The target is a DUF86 domain-containing protein from Archaea.

Target sequence: MNLKDLIREVIERGIYYEGAIILKSLAEKLHDIEKGEGDCGIIEAFEIGLLLGSLRNHLFYDEYIKLENLVLDSIEKCLLRKK

Starting minibinder: MSLLRALRLLFAFLPLVRGDDDDDDDEIRENRELFERMDARDKVKVIVQAGKIVARESPTFHEVLREYREDDGNVDSTSDIVEEFLRRIRRRR

Predicted structure:
């Protein structure tokens, strides 16, 4: 499952407005990283971790684990690209 | 396990608050050296875990989040939330 599909499913089932804003912001940061426009240094990855942690109470467990794996994969790929 | 409590909260409480003199602290230096030896996957796990711990446990972050949640005009962007949190952390040091 990719990020867009996960977000669509979460929005369709319903999520509190604050959670939707945080999820959108996280998705934008991951998208910027994948486009090569975002930084994946310590500060940026930490900010992503803050947003992910803030979503814990807005997501079902399986959604949270899927999102966490997508986050880890995206940042790791970014770090490996930036030699 | 907490990845050594997210590598002692990312070199003693965030990279931004570590000054040039932090290298004289044995624990901070050892944690930096250990982090530098990690592969990319483990580095990412530690950084993200540190953020998750702060989101769960930081009274300062919870205060920032609550203030933005309760303000009618400010709920549209989480960039302000994270920037304000980092600003408050910097002021403490």
């Amino acid at each position: 499952m990719n990020l867009k599909d996960l977000i669509r499913e979460v929005i369709e089932r319903g999520i509190y407005y604050e959670g939707a804003i945080i999820l959108k912001s996280l998705a934008e940061k991951l998208h910027d990283i994948e486009k090569g426009e975002g930084d994946c240094g310590i500060i940026e990855a930490f900010e992503i971790g803050l947003l992910l942690g803030s979503l814990r109470n807005h997501l079902f467990y399986d959604e949270y684990i899927k999102l966490e794996n997508l986050v880890l994969d995206s940042i790791e790929k970014c770090l490996l690209r930036k030699k | 396990m907490s990845l050594l409590r997210a590598l002692r909260l990312l070199f003693a409480f965030l990279p931004l608050v570590r000054g040039d003199d932090d290298d004289d602290d044995d624990e901070i230096r050892e944690n930096r050296e250990l982090f530098e030896r990690m592969d990319a996957r483990d580095k990412v796990k530690v950084i993200v875990q540190a953020g998750k711990i702060v989101a769960r446990e930081s009274p300062t972050f919870h205060e920032v989040l609550r203030e933005y949640r309760e303000d009618d005009g400010n709920v549209d962007s989480t960039s302000d939330i994270v920037e304000e949190f980092l600003r408050r952390i910097r002021r403490r040091r």

All structures and binding effects described here are inferred by computation rather than observed.

## Mutant 1: V75I/L86I

The binder is changed by V75I/L86I, with no net effect on predicted binding. In the parent, the best design so far, loop residue V75 meets target I21 and L86 in helix 4 meets target E47. Neither isoleucine keeps a steady contact, which suggests that these interactions are dispensable or offset by small gains elsewhere. The parent stays.

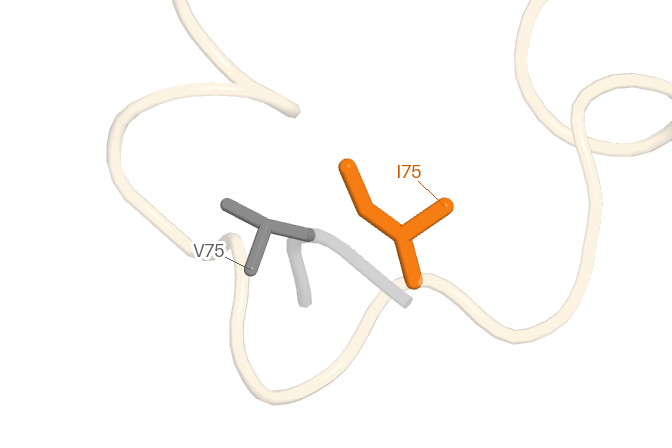
V75I, with the old binder overlaid on the new pose and no target residue near enough to draw; close-ups show old side chains in gray, new ones in orange and target residues in blue. These views use one predicted model apiece and draw its polar contacts as dashes; only those that persist from model to model count as bonds in the text.

## Mutant 2: L14I

With L14I in place, predicted binding stays level. Either side chain reaches from the loop to target F46, whose ring seems indifferent to how its nonpolar neighbor branches. The swap is not kept.

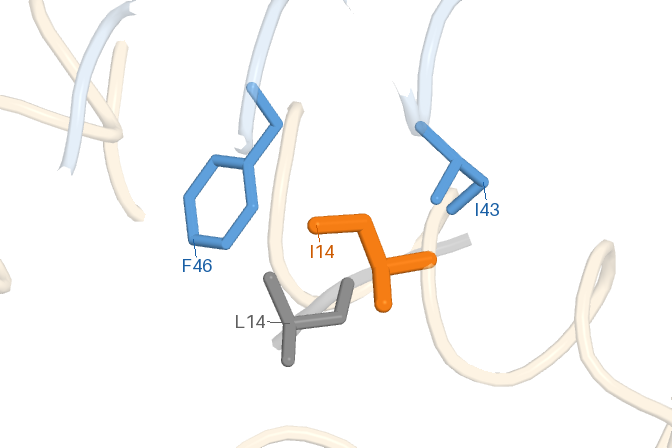
L14I beside target I43 and F46.

## Mutant 3: L10E/R41K

After L10E/R41K, computed binding deteriorates, and both swaps are dropped. R41 in helix 2 lies against target L72 and E76 and forms salt bridges with D73 and E76. Lysine keeps the charge, but it is shorter and retains only the packing with E76. Meanwhile, loop residue 10 turns acidic and loses its faint touch on target I42. Either swap could contribute.

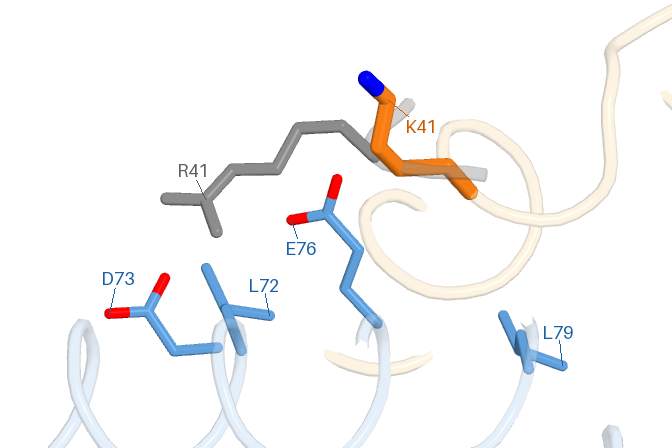
R41K with target L72, D73, E76 and L79.

## Mutant 4: F11Q

The F11Q swap brings no net change in expected binding. Neither side chain at this loop position holds a steady target contact, so the aromatic ring appears unnecessary. The parent is retained.

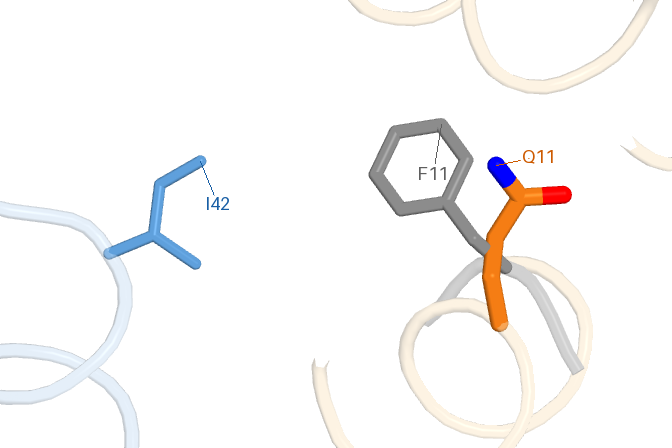
F11Q near target I42.

## Mutant 5: R41H/V82L

With R41H/V82L, modelled binding holds steady. Histidine gives up arginine's salt bridges and its contact with target L72, but hydrogen-bonds to E76. In helix 4, the larger L82 extends beyond target E47 to L50 and L51. The added nonpolar contact may offset a loss at position 41, though the pair cannot establish that. Neither swap is kept.

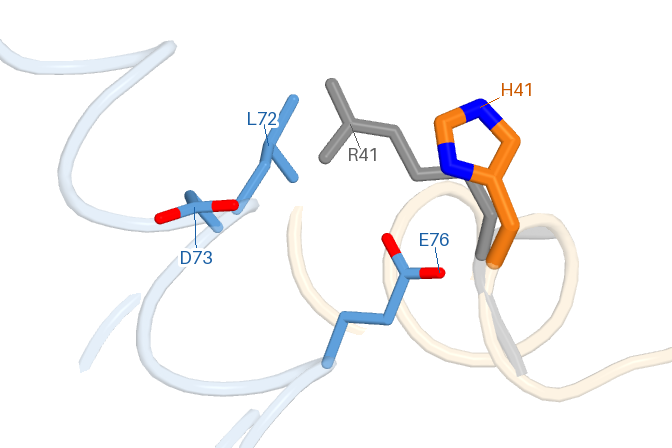
R41H with target L72, D73 and E76.

## Mutant 6: A12V

Predicted binding improves after A12V. Neither alanine nor valine at this loop position steadily touches the target, so direct contacts do not explain the gain. The branched valine might restrict the loop's conformation. This mutant becomes the parent.

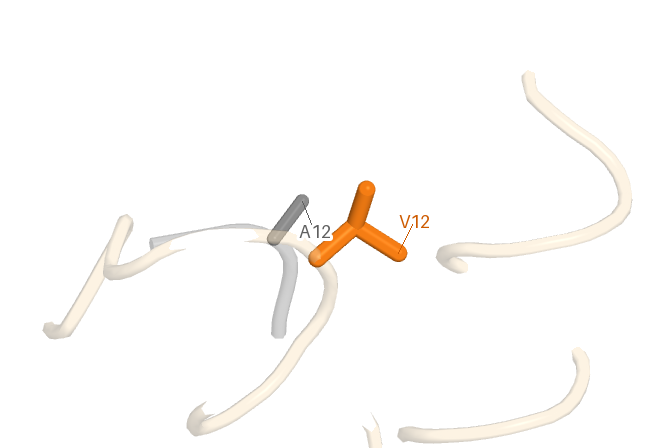
A12V, with no target residue close enough to show.

## Mutant 7: R41V/I47L

The parent is changed by R41V/I47L, and severe impairment of binding is predicted. Short, uncharged V41 still touches target E76 but cannot form salt bridges. Further along helix 2, L47 meets the same target residues as isoleucine did: I42, A45 and F46. Binder L14, V17 and A40 also lose their contacts with target F46, I43 and L80, respectively. Lost polar pairing and an altered fit at position 47 are both plausible causes. The swaps are discarded.

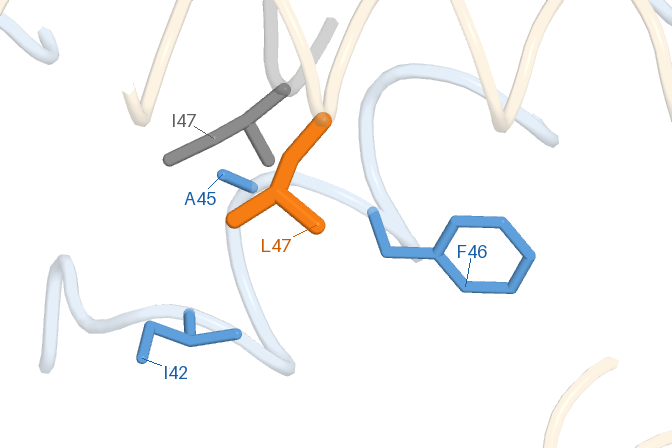
I47L against target I42, A45 and F46.

## Mutant 8: A40E/V75A

With A40E/V75A in place, computed binding falls. A40 in helix 2 rests against target L80, whereas glutamate only grazes L79 and L80, and a charge is probably a poor match for these leucines. Position 75 brushes target I21 both before and after. That makes A40E the likelier cause, although it is not isolated. The parent stands.

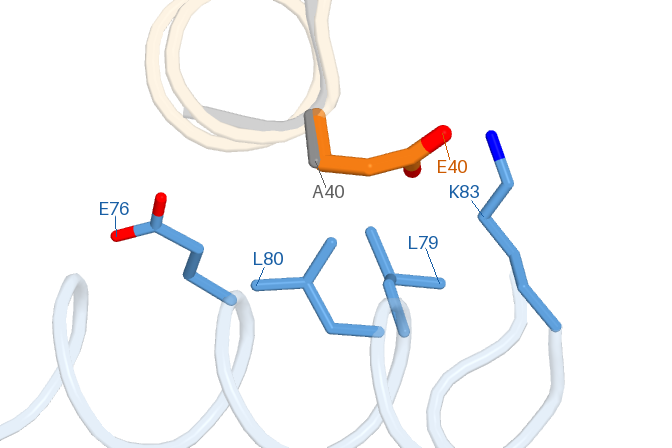
A40E near target E76, L79, L80 and K83.

## Mutant 9: A55M

Expected binding deteriorates sharply after A55M. This helix 2 alanine sits against target L50 and G53. Methionine keeps those contacts and adds S54, but binder L14 loses target F46. Because glycine has no side chain, it lets helices approach closely, and a long methionine probably crowds that fit. Alanine stays.

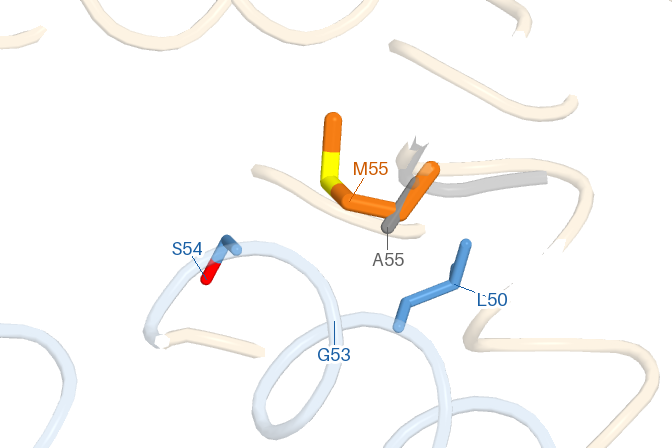
A55M facing target L50, G53 and S54.

## Mutant 10: D72G/V75I

The swaps D72G/V75I bring a predicted enhancement of binding. Loop position 72 has no steady target contact with either residue, and I75 only skims target I21, as valine did. The contacts therefore offer no explanation. Glycine removes a negative charge and may ease a turn in the loop, but it is not tested alone, and V75I's earlier neutral result came with a different partner and parent. Both swaps join A12V in the new parent.

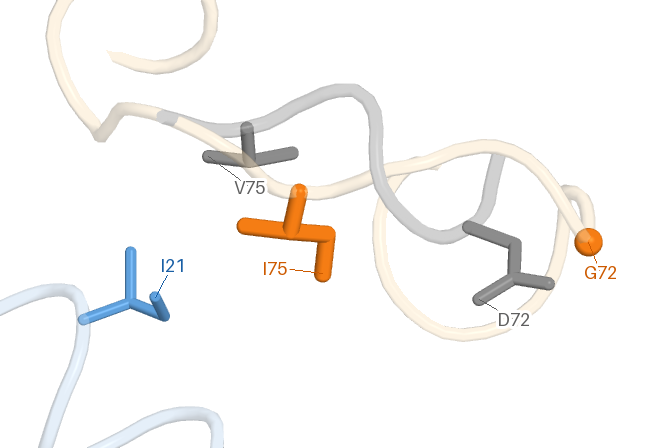
V75I and D72G, with target I21.

## Mutant 11: S2R/K45R

With S2R/K45R, modelled binding falls. Position 2, near the binder's N-terminus, makes no steady target contact either way. In helix 2, R45 lies along target L72 just as lysine did. Binder V17 loses target I43, but nothing at the swapped positions accounts for the decline. Neither swap is carried forward.

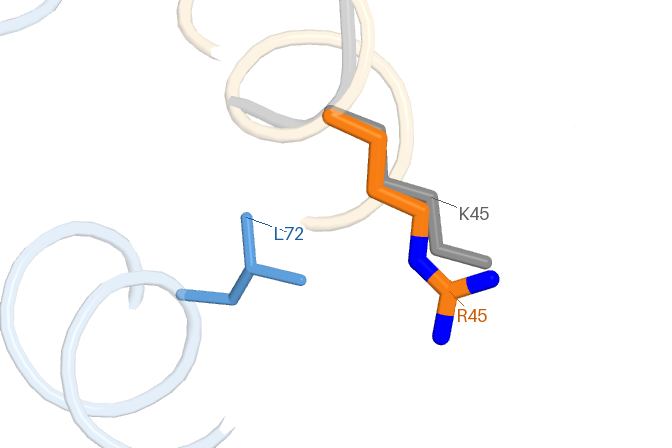
K45R beside target L72.

## Mutant 12: V44I

After V44I, predicted binding is much weaker. V44 in helix 2 nestles among target L72, I75, E76 and L79. Isoleucine is only one methylene larger, yet it loses L72, while binder A40 and V17 lose target L80 and I43. The site appears to be sized for valine, with extra bulk disturbing the surrounding fit. Valine is retained.

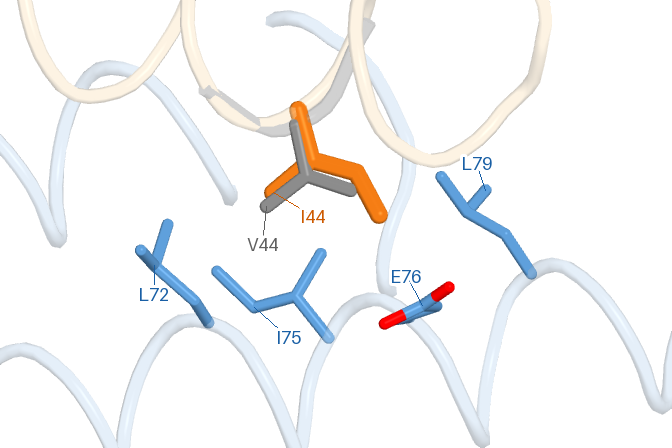
V44I among target L72, I75, E76 and L79.

## Mutant 13: S2R

The parent is changed by S2R alone, and a large impairment of computed binding follows. Position 2 still has no steady target contact. Binder R56 comes near target R56, but those like charges also approach in the neutral F11Q mutant, so the loss remains unexplained. S2R could thus account for the decline of S2R/K45R, leaving no clear evidence against K45R. Serine stays.

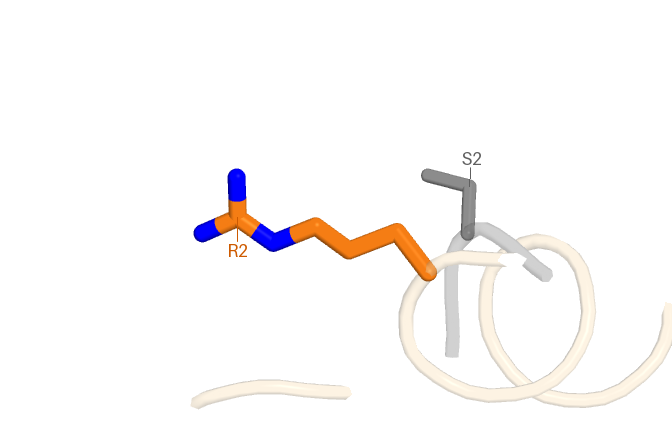
S2R, with no target residue within drawing range.

## Mutant 14: R41Q/I47A

With R41Q/I47A in place, expected binding falls steeply. Glutamine abandons the salt bridges to target D73 and E76 and touches L79 instead. Alanine at position 47 reaches only target A45, giving up I42 and F46. The binder shifts on the target, and its V44 loses target L72. Weakening a charged and a nonpolar anchor together probably unseats helix 2, though their shares cannot be separated. The parent is unchanged.

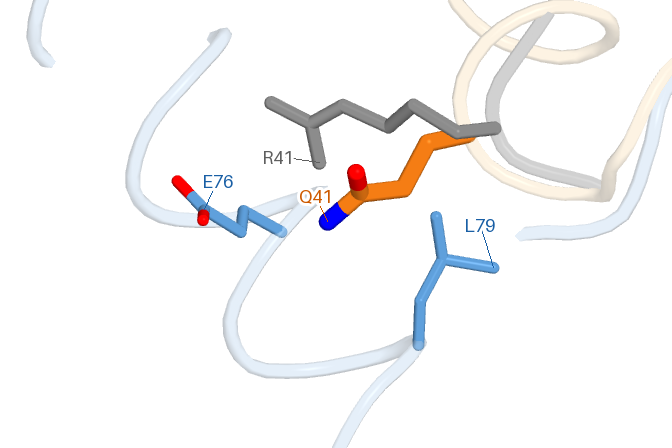
R41Q with target E76 and L79, the old binder overlaid on the new pose.

## Mutant 15: D20L/A55M

Modelled binding deteriorates heavily after D20L/A55M. Loop position 20 has no steady target contact as either residue. M55 again adds target S54, and binder L14 again loses target F46. Since A55M alone caused a large predicted loss in an earlier parent, crowding there is a sufficient explanation, and D20L evidently does not rescue it. Both swaps are dropped.

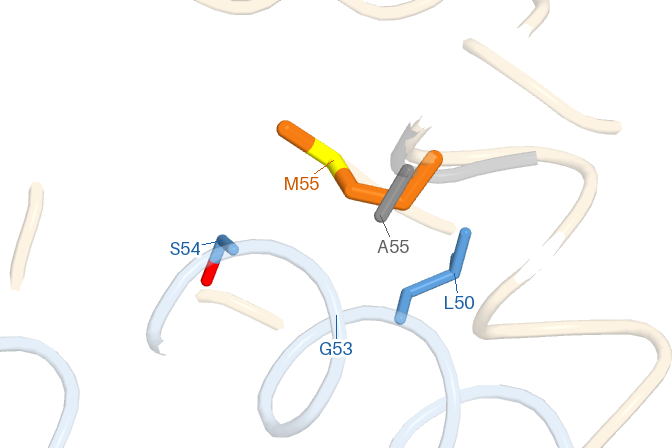
A55M, here paired with D20L, against target L50, G53 and S54.

## Mutant 16: K52M/R90Y

The swaps K52M/R90Y impair predicted binding. Binder K52 in helix 2 runs along target L52, G53 and Y64 and forms a salt bridge with E68. Methionine gains contact with target G49 but loses Y64 and the salt bridge. Its backbone hydrogen bond to G49 also appears with lysine in both neutral and weaker mutants, so it says little. Position 90 in helix 4 has no steady target contact, which makes K52M the likelier cause. Neither swap is kept.

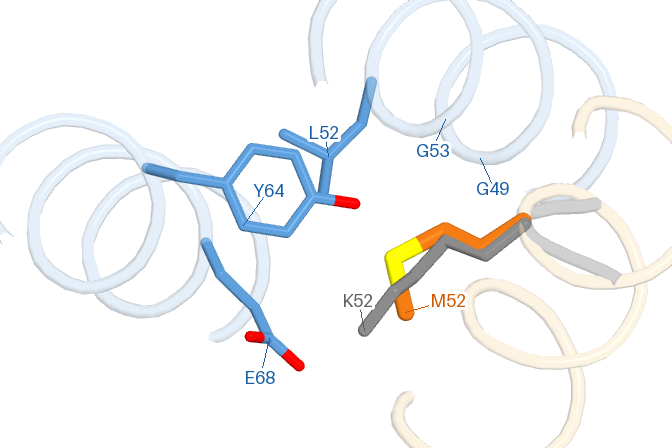
K52M with target G49, L52, G53, Y64 and E68.

## The best design

The best design carries A12V/D72G/V75I. It is predicted to bind better than the starting binder, and its interface is modelled with confidence.

Final sequence: MSLLRALRLLFVFLPLVRGDDDDDDDEIRENRELFERMDARDKVKVIVQAGKIVARESPTFHEVLREYREDGGNIDSTSDIVEEFLRRIRRRR

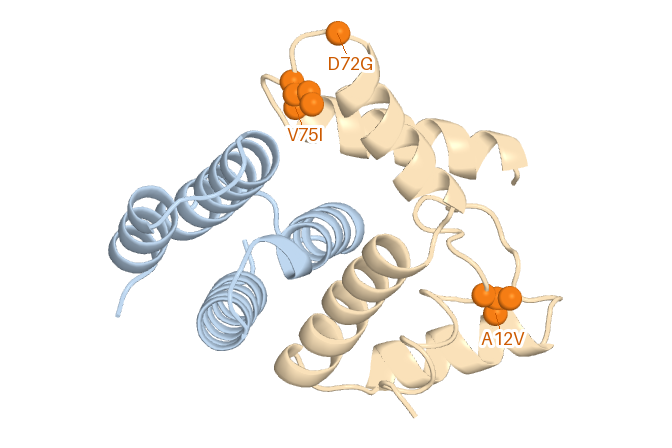
The final complex, with the target in pale blue, the binder in pale orange and side chains that differ from the start as orange spheres.

## What the target wants

The predictions favor a closely fitted binder helix 2, with small A40 against target L80, valine at 44 among target L72, I75, E76 and L79, and small A55 against target L50 and G53. Binder I47 supplies nonpolar bulk against target I42 and F46. Binder L14, V54, F85 and L86 also surround that aromatic ring, and isoleucine is tolerated at 14.

They also favor long, positive side chains facing the target's acids: R41 for D73 and E76, and K52 for E68. This evidence comes from paired swaps, and histidine at 41 is tolerated alongside V82L.

The changes to avoid are extra bulk at binder positions 44 and 55, arginine at 2 and, less certainly, a charge at 40 or a replacement for I47. The predicted gains come from loop positions with little or no target contact, so the computations favor preserving helix 2 while exploring the loops, with V12 and the G72/I75 pair retained.